# Reading the mutants of a minibinder against a bacterial ABC transporter

A tyrosine stood out at one end of this site on a bacterial ABC transporter protein, offering a binder both an aromatic ring to lean against and a hydroxyl for hydrogen bonding. From it, a mostly nonpolar helical face ran along the target, with arginines at either end. The binder was a helical miniprotein of 64 residues.

Target sequence: MRFEKFAPQALALVVFCCTSMTGNAQQDDSPLAGTGITPNVIGFDDSASIDSETGEVRDPLMRLNRAVFAFNDVSYRYAIIPAARVYQRGIPAPVRTSVGNFFDNIKTPISFANHLLQVKPREAGVDVARFLINSTIGLAGLFDPATSMFDMERDETGLSETLMQYGAGHGTYIVLPFIGPSNVRDGSAMFVDGLLNPLAYVLDNPESAVVRVFDNFQEFAPQAEGYLTMRAESEDLYIFMRNLHLQGVQRDAAYQ

Starting binder sequence: GFEEEFEKYYDRLMAGEDIDETFEEFNKMFDDYMDKTDDGEERMMYFHYFFIFLHSYILLILLQ

A model of the two together, with the target as the first chain:
Amino acid sequence: MRFEKFAPQALALVVFCCTSMTGNAQQDDSPLAGTGITPNVIGFDDSASIDSETGEVRDPLMRLNRAVFAFNDVSYRYAIIPAARVYQRGIPAPVRTSVGNFFDNIKTPISFANHLLQVKPREAGVDVARFLINSTIGLAGLFDPATSMFDMERDETGLSETLMQYGAGHGTYIVLPFIGPSNVRDGSAMFVDGLLNPLAYVLDNPESAVVRVFDNFQEFAPQAEGYLTMRAESEDLYIFMRNLHLQGVQRDAAYQ
Amino acid sequence: GFEEEFEKYYDRLMAGEDIDETFEEFNKMFDDYMDKTDDGEERMMYFHYFFIFLHSYILLILLQ
Repeated sequence: MRFEKFAPQALALVVFCCTSMTGNAQQDDSPLAGTGITPNVIGFDDSASIDSETGEVRDPLMRLNRAVFAFNDVSYRYAIIPAARVYQRGIPAPVRTSVGNFFDNIKTPISFANHLLQVKPREAGVDVARFLINSTIGLAGLFDPATSMFDMERDETGLSETLMQYGAGHGTYIVLPFIGPSNVRDGSAMFVDGLLNPLAYVLDNPESAVVRVFDNFQEFAPQAEGYLTMRAESEDLYIFMRNLHLQGVQRDAAYQ
Repeated sequence: GFEEEFEKYYDRLMAGEDIDETFEEFNKMFDDYMDKTDDGEERMMYFHYFFIFLHSYILLILLQ
């Protein structure tokens, strides 16, 4: 068992499960990405975001990050996006929604544990209620009656939010293989949260890894055309996506 | 074809001059070849060379 048995799986999970394209809904809540109106770019003074001497975005690993970004770009354009198109054409939308609901329900223990660590017992109680309702009435999580019948909205949280609440800054900007823009806090948190994923304990490897890879894929699939659009419209997609990520991180820190 | 271009860029990369520009030019050449072919065997070969180039580039960055 031990760490050595989990280390290759955990690395594969970190590489694959860190899909910043959808798991950071806060990045998508603000039209400020690409506008430059607010938040004040000068106000991005988090010690890891702006170099005070140059006024530029601090990116000390930029050369490495660009290399990993190039790998991701090739992987997206020539493998992952074509597969996403086939999935969306071959699988009806209601079925794809049920698949997503199923995975969201299985991952509820992660939110539950983190709500407790955040000292949010009401939100943790909602997690339990949602899990029980969706696992039974929702036919093992394929449906979400907790939301549709009981108005119990999903409040997804993870270790990144927990660490941020306890004062941890986001750290250095890094691009993760397959995942894209991230940082030291979010990347580390994603790895640890992956250890709480029930699929790691119900399924043996490599079945667990394959299923979790598919979960990330199906979450990404609706975003596939958005990536190609941003790539076509951006003069430097690396810079655009980095700045979008850092603006989202600063926004999240401001609302803690 | 591709193999000749790869050796040209790889020699330039290993010479250590303008490695970031070399990487960008290699990526552009790679994209051009990938866009021109639908043959899966050729695409796999191109992807294999891309990985070798990327690995070498990352090692050079880490050695600085």

Nothing here was measured at the bench; the structures and the binding effects were all computed.

In the starting model, the binder's second and third helices lay across the target's Leu64, Ala67, Ala70, Phe71, Val74 and Tyr78. Aspartates on the second helix reached target Arg63 at one end and Arg77 and Arg231 at the other. Each mutant was made from, and compared with, the best sequence up to that point, which I call the working design.

## 1. Isoleucine in place of Asp35

Asp35, on the binder's second helix, formed a hydrogen bond with target Tyr78. When isoleucine was put there, predicted binding went down sharply, and the mutation was dropped.

The mutant could not be placed on the target with confidence, so there were no new contacts to read. An isoleucine side chain cannot form a hydrogen bond, and losing the link to the tyrosine was a plausible cause.

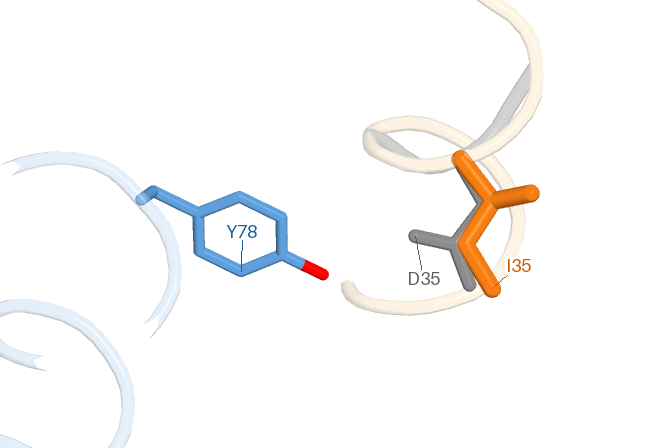
Isoleucine in place of Asp35, laid onto the earlier design's pose near target Tyr78, with the old side chain gray, the new one orange and the target residue blue. Each close-up shows one of several predicted models, with close polar atoms joined by dashes; only those that persist from model to model count as bonds in the text.

## 2. Methionine in place of Phe23

The ring of Phe23, also on the binder's second helix, rested on target Ala67 and Ala70. Per the model, binding with methionine there moved far downward, and the working design kept its phenylalanine.

No reliable bound arrangement emerged. Alanines leave a shallow patch on a helix, and a broad, rigid ring probably covered it better than a slim, flexible chain could, even though both are hydrophobic.

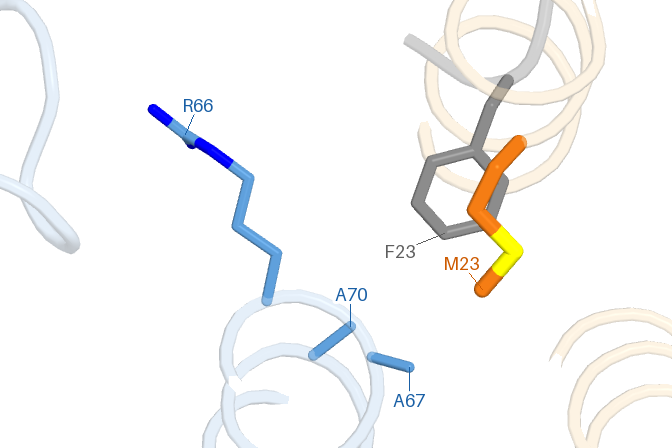
Methionine in place of Phe23, with target Arg66, Ala67 and Ala70.

## 3. Arginine in place of Phe50

Phe50 projected from the binder's third helix against target Phe71 and Val74. Arginine, when placed there, shifted predicted binding very unfavorably and was not kept.

The model gave no trustworthy complex. The likely trouble was that a charged group had replaced an aromatic ring in the middle of the nonpolar face, where it would have to shed water with little in return.

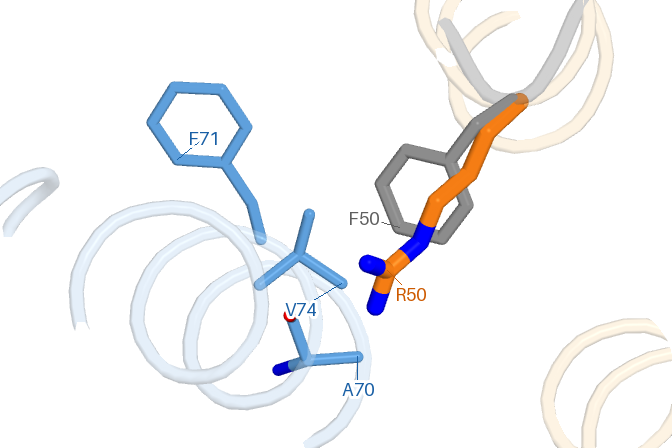
Arginine in place of Phe50, overlaid on the earlier pose beside target Ala70, Phe71 and Val74.

## 4. Isoleucine in place of Leu59

Leu59 belonged to the binder's third helix and had no consistent contact with the target. When the binder took on isoleucine, the computed result was essentially no change in binding, so leucine stayed.

Isoleucine found no regular partner on the target either. Exchanging similar hydrophobic side chains outside the contact surface presumably disturbed little.

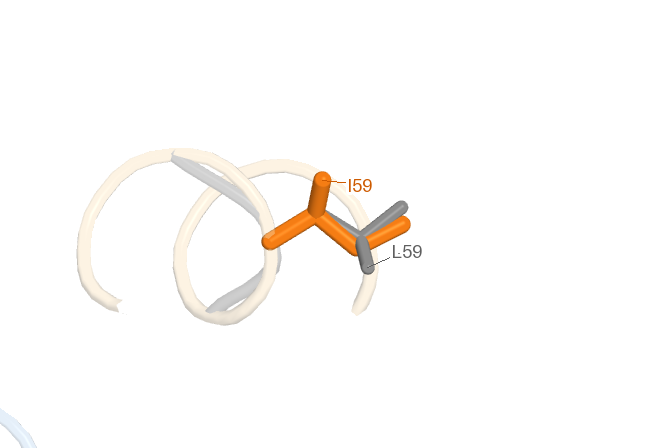
Isoleucine in place of Leu59, with the old binder laid onto the new pose and no target residue near enough to draw.

## 5. Tryptophan in place of Asp20

Asp20, on the binder's second helix, made a salt bridge with target Arg63. Once tryptophan was substituted, modelled binding went down steeply, and the aspartate was retained.

The mutant's position on the target was uncertain. Tryptophan can stack against arginine, but it carries no negative charge and needs much more room. Either the lost charge or the added bulk could have been responsible.

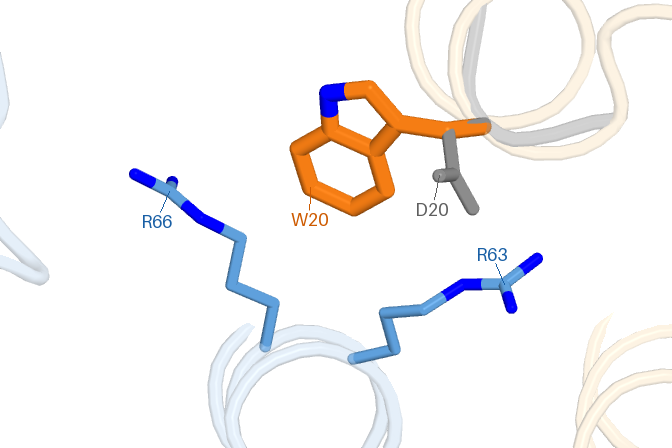
Tryptophan in place of Asp20, set onto the earlier pose with target Arg63 and Arg66.

## 6. Leucine in place of Asn27

Asn27, a turn along from Phe23 on the binder's second helix, only grazed target Ala70. According to the model, binding with leucine there moved upward, and this mutant became the working design.

Leu27 sat snugly against Ala70. An alanine's methyl group offers an amide no hydrogen bond, so a hydrocarbon was probably the better match, filling out the binder's nonpolar strip between Phe23 and Phe30. Leucine's stronger preference for helices may also have helped.

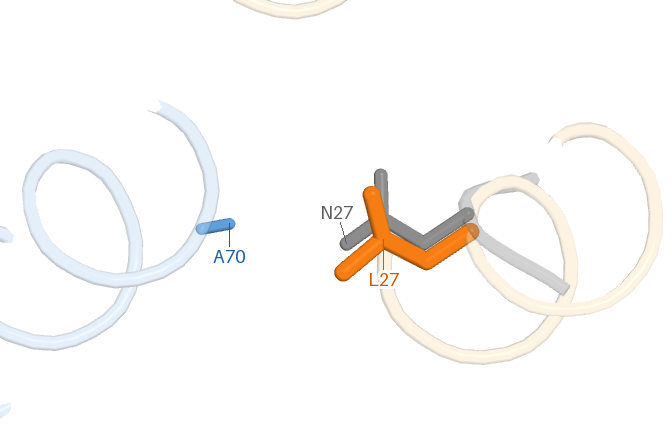
Leucine in place of Asn27, beside target Ala70.

## 7. Lysine in place of Asp20

In the updated working design, Asp20 still paired with target Arg63. Lysine, placed at that position, shifted predicted binding far in the unfavorable direction and was discarded.

No dependable pose was obtained. Reversing the charge would have turned an attraction to the arginine into a repulsion. Lysine and tryptophan had both removed the carboxylate, which suggested a shared cause.

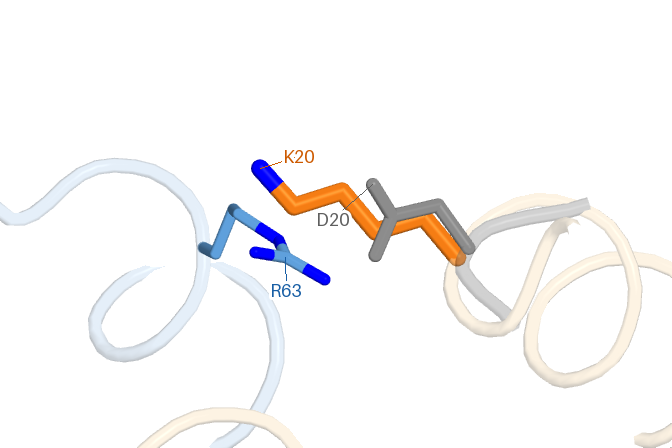
Lysine in place of Asp20, superimposed on the earlier pose near target Arg63.

## 8. Valine in place of Asp31, aspartate in place of Tyr57, phenylalanine in place of Ile58

At this stage, Asp31 on the binder's second helix formed salt bridges with target Arg77 and Arg231 and a hydrogen bond with Tyr78. On the third helix, Tyr57 touched target Ala67, and Ile58 touched both Leu64 and Ala67. When the binder took on all three mutations, the result was a large predicted loss of binding, and none was carried forward.

The complex was too uncertain to inspect. Valine removed a charge partner for the arginines, aspartate brought charge to a nonpolar patch, and phenylalanine may have crowded the space isoleucine had filled. The blame could not be divided among them.

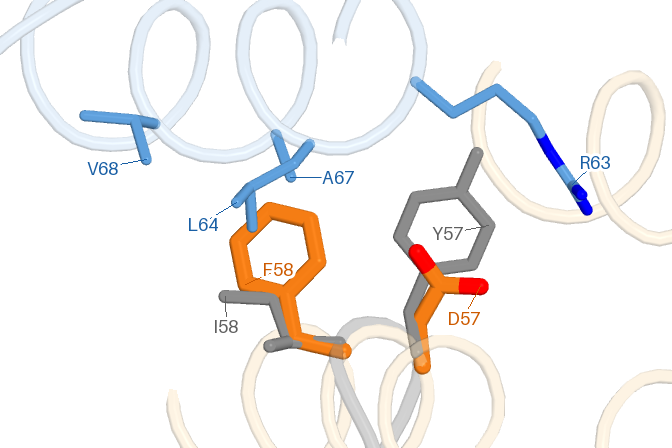
Phenylalanine in place of Ile58 and aspartate in place of Tyr57, laid onto the earlier pose with target Arg63, Leu64, Ala67 and Val68.

## 9. Proline in place of Ile58

This mutation changed binder Ile58 alone, where it met target Leu64 and Ala67. With proline applied, expected binding went down a long way, and isoleucine remained.

The model could not settle on a convincing placement. Proline lacks the backbone amide hydrogen that a helix relies on, so it may have distorted the third helix as well as shrinking a hydrophobic contact.

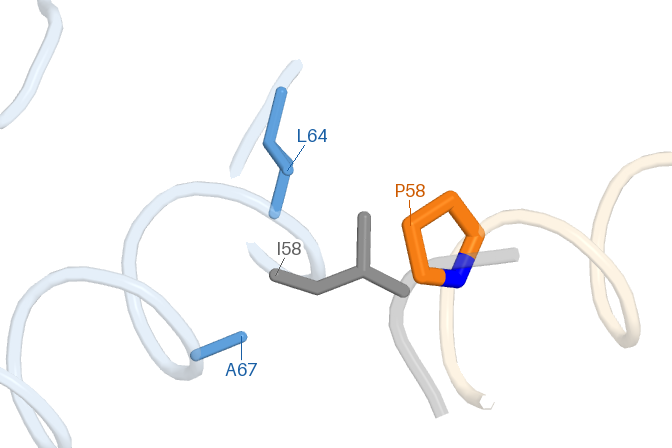
Proline in place of Ile58, overlaid on the earlier pose next to target Leu64 and Ala67.

## 10. Glutamate in place of Leu27

Binder Leu27 had lain against target Ala70 since mutant 6. Per the model, glutamate there moved binding far below that of the working design, which kept leucine.

Glu27 still contacted Ala70, and binder Phe50 now reached that alanine too, so the contacts alone did not explain the drop. My inference was that partly burying a carboxylate beside a methyl group was costly. That reading also fitted leucine's advantage over the polar asparagine.

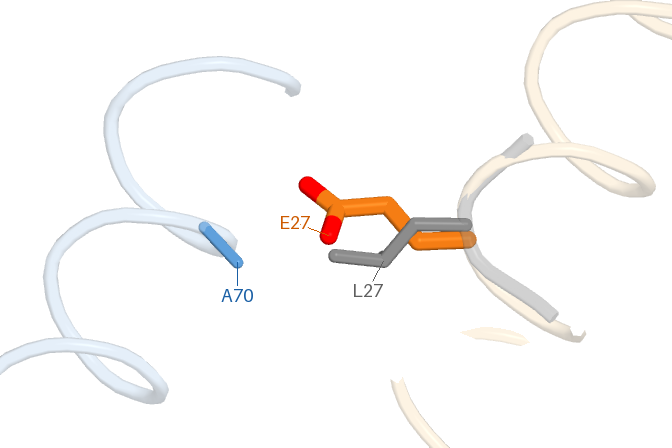
Glutamate in place of Leu27, beside target Ala70.

## 11. Tryptophan in place of Asp31, valine in place of Arg43, phenylalanine in place of Ile58

Binder Asp31 made its polar links to target Arg77, Arg231 and Tyr78. On the third helix, Arg43 just brushed target Tyr78, while Ile58 leaned on Leu64 and Ala67. Placed together in the working design, the three mutations shifted computed binding very unfavorably and were set aside.

There was no credible pose to examine. Like mutant 8, this one lost the Asp31 carboxylate and gained a ring at position 58. Both changes were therefore suspects, but neither was tested alone, and valine could also have contributed.

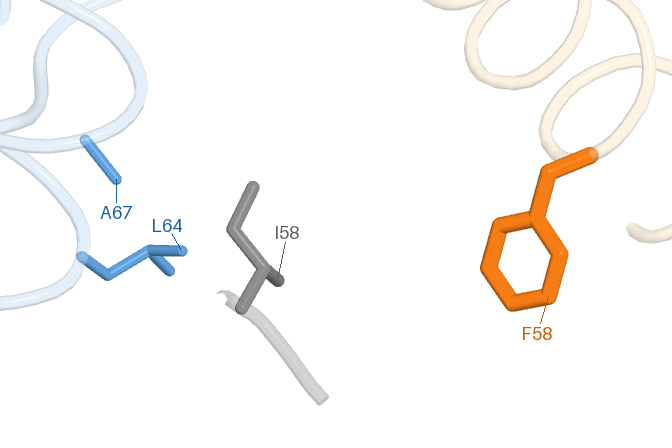
Phenylalanine in place of Ile58, set onto the earlier pose with target Leu64 and Ala67.

## 12. Leucine in place of Phe51

Phe51, next to Phe50 on the binder's third helix, made no lasting contact with the target. When the binder took on leucine there, the result was a predicted improvement in binding, and the mutation joined Leu27 in the working design.

Leu51 nestled against target Phe71, while a contact between binder Phe47 and target Tyr78 disappeared. The smaller, branched side chain probably fitted beside Phe71 in a way the ring had not, and this apparently outweighed the loss elsewhere.

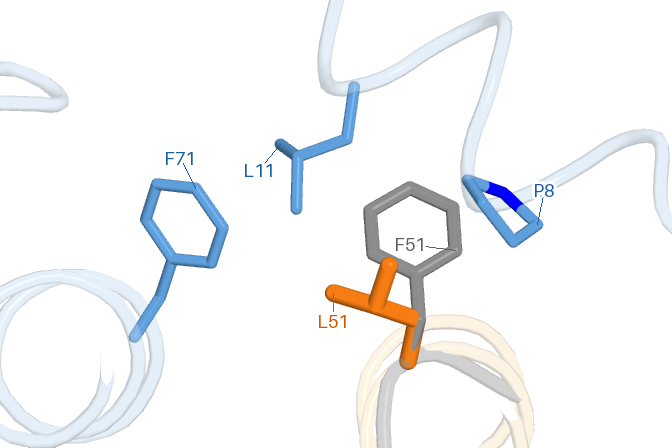
Leucine in place of Phe51, with the old binder laid onto the new pose and target Pro8, Leu11 and Phe71 drawn.

## 13. Lysine in place of Glu21, asparagine in place of Asp35, histidine in place of Leu63

Neither Glu21 on the binder's second helix nor Leu63 on its third touched the target consistently, whereas Asp35 was hydrogen-bonded to target Tyr78. When the three mutations were applied, predicted binding went up, and all were carried forward.

Asn35 kept the hydrogen bond, and binder Lys21 and His63 had no stable target contacts. Binder Phe30 also regained a contact with Tyr78 seen in the starting model. Set against the isoleucine mutant, this suggested that position 35 needed hydrogen bonding more than negative charge. The gain itself could not be credited to any one mutation.

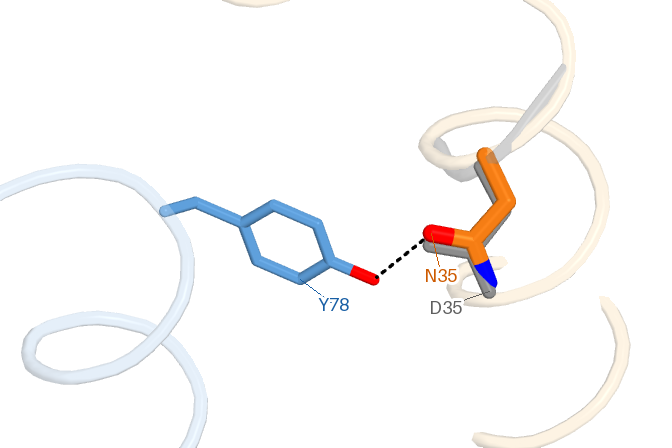
Asparagine in place of Asp35, beside target Tyr78.

## 14. Isoleucine in place of Asp31, aspartate in place of Asn35, alanine in place of Phe50

Binder Asp31 now formed a salt bridge with target Arg77 and, like Asn35, a hydrogen bond with Tyr78. Binder Phe50 covered target Phe71 and Val74. In the model, binding after these mutations moved steeply downward, and the working design stood.

The bound geometry could not be assigned reliably. Aspartate had served at position 35 in earlier designs, so the likelier causes were the lost salt bridge at 31 and the gap left by trimming Phe50, although their effects were not separated.

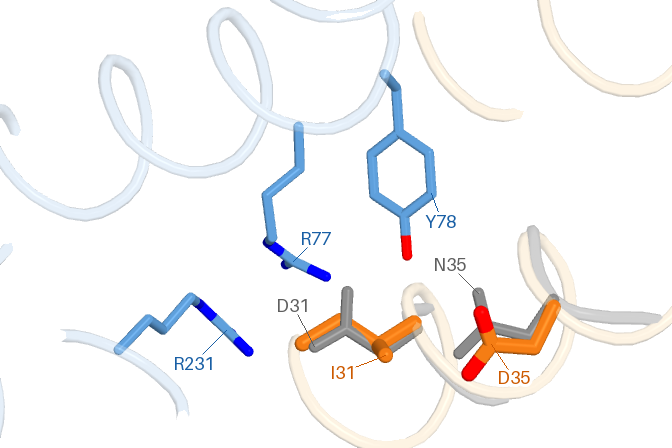
Isoleucine in place of Asp31 and aspartate in place of Asn35, overlaid on the earlier pose with target Arg77, Tyr78 and Arg231.

## 15. Asparagine in place of Asp20

Binder Asp20 remained the salt-bridge partner of target Arg63, and asparagine offered nearly the same shape with a neutral amide. Placed in the working design, it shifted predicted binding strongly for the worse and was not adopted.

Asn20 made only glancing contact with Arg63, and binder Phe30 lost touch with target Tyr78 at the far end of the site. Since bulky, positive and similarly sized neutral replacements had all fared poorly, the negative charge was probably what mattered here. The same aspartate-to-asparagine exchange had been tolerated at position 35, where the partner was an uncharged tyrosine.

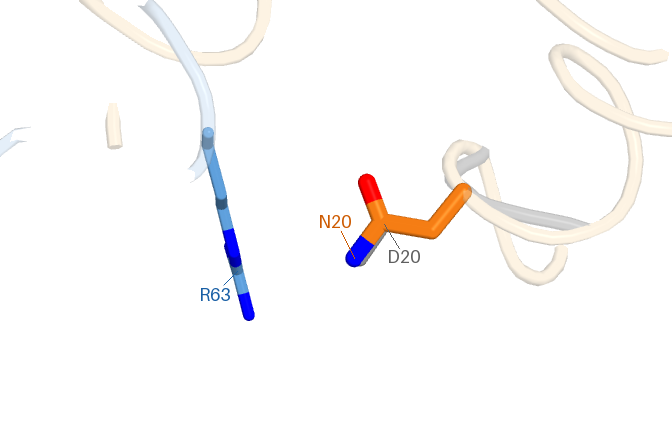
Asparagine in place of Asp20, with the old binder laid onto the new pose near target Arg63.

## The best design and what the target favored

The best design overall was mutant 13: GFEEEFEKYYDRLMAGEDIDKTFEEFLKMFDDYMNKTDDGEERMMYFHYFLIFLHSYILLILHQ

It carried lysine in place of Glu21, leucine in place of Asn27, asparagine in place of Asp35, leucine in place of Phe51 and histidine in place of Leu63. Its predicted binding was far better than that of the start, and its interface was modelled with confidence.

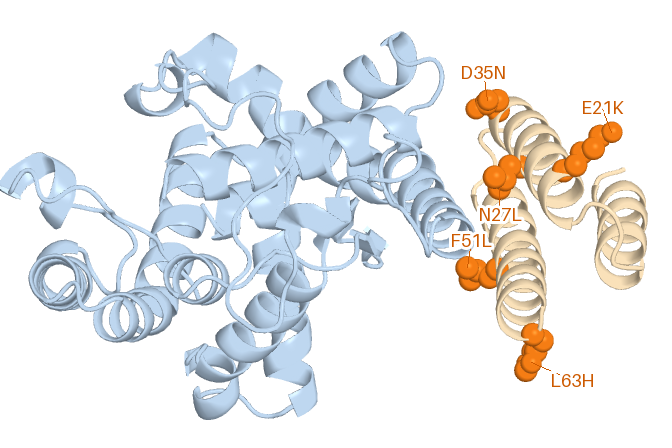
The whole final complex, with the target pale blue, the binder pale orange and the side chains that differ from the start shown as orange spheres.

The predictions favored a continuous hydrophobic middle. On the binder's second helix, that meant an aromatic ring at 23 over target Ala67 and Ala70, leucine at 27 against Ala70, and Phe30 and Met34 toward Tyr78. On the third helix, Phe47, Phe50, Leu51 and Leu54 covered the region around target Phe71 and Val74, while Tyr57, Ile58 and Ile61 continued toward Ala67, Leu64 and Arg63. Binder positions 30, 34, 47, 54 and 61 were never mutated, so their roles rested on modelled contacts alone, as did the hydrogen bond from binder Gln64 to target Arg63.

At the ends of that strip, the predictions favored matched polar partners: aspartate at 20 for target Arg63 and a small hydrogen-bonding residue at 35 for Tyr78. Aspartate at 31 appeared to suit target Arg77 and Tyr78, though it was only ever replaced alongside other mutations. The changes to avoid, by the same predictions, were removing the negative charge at 20, adding charge at 27 or 50, trading the ring at 23 for a flexible chain, making 35 nonpolar, and putting proline into the third helix at 58.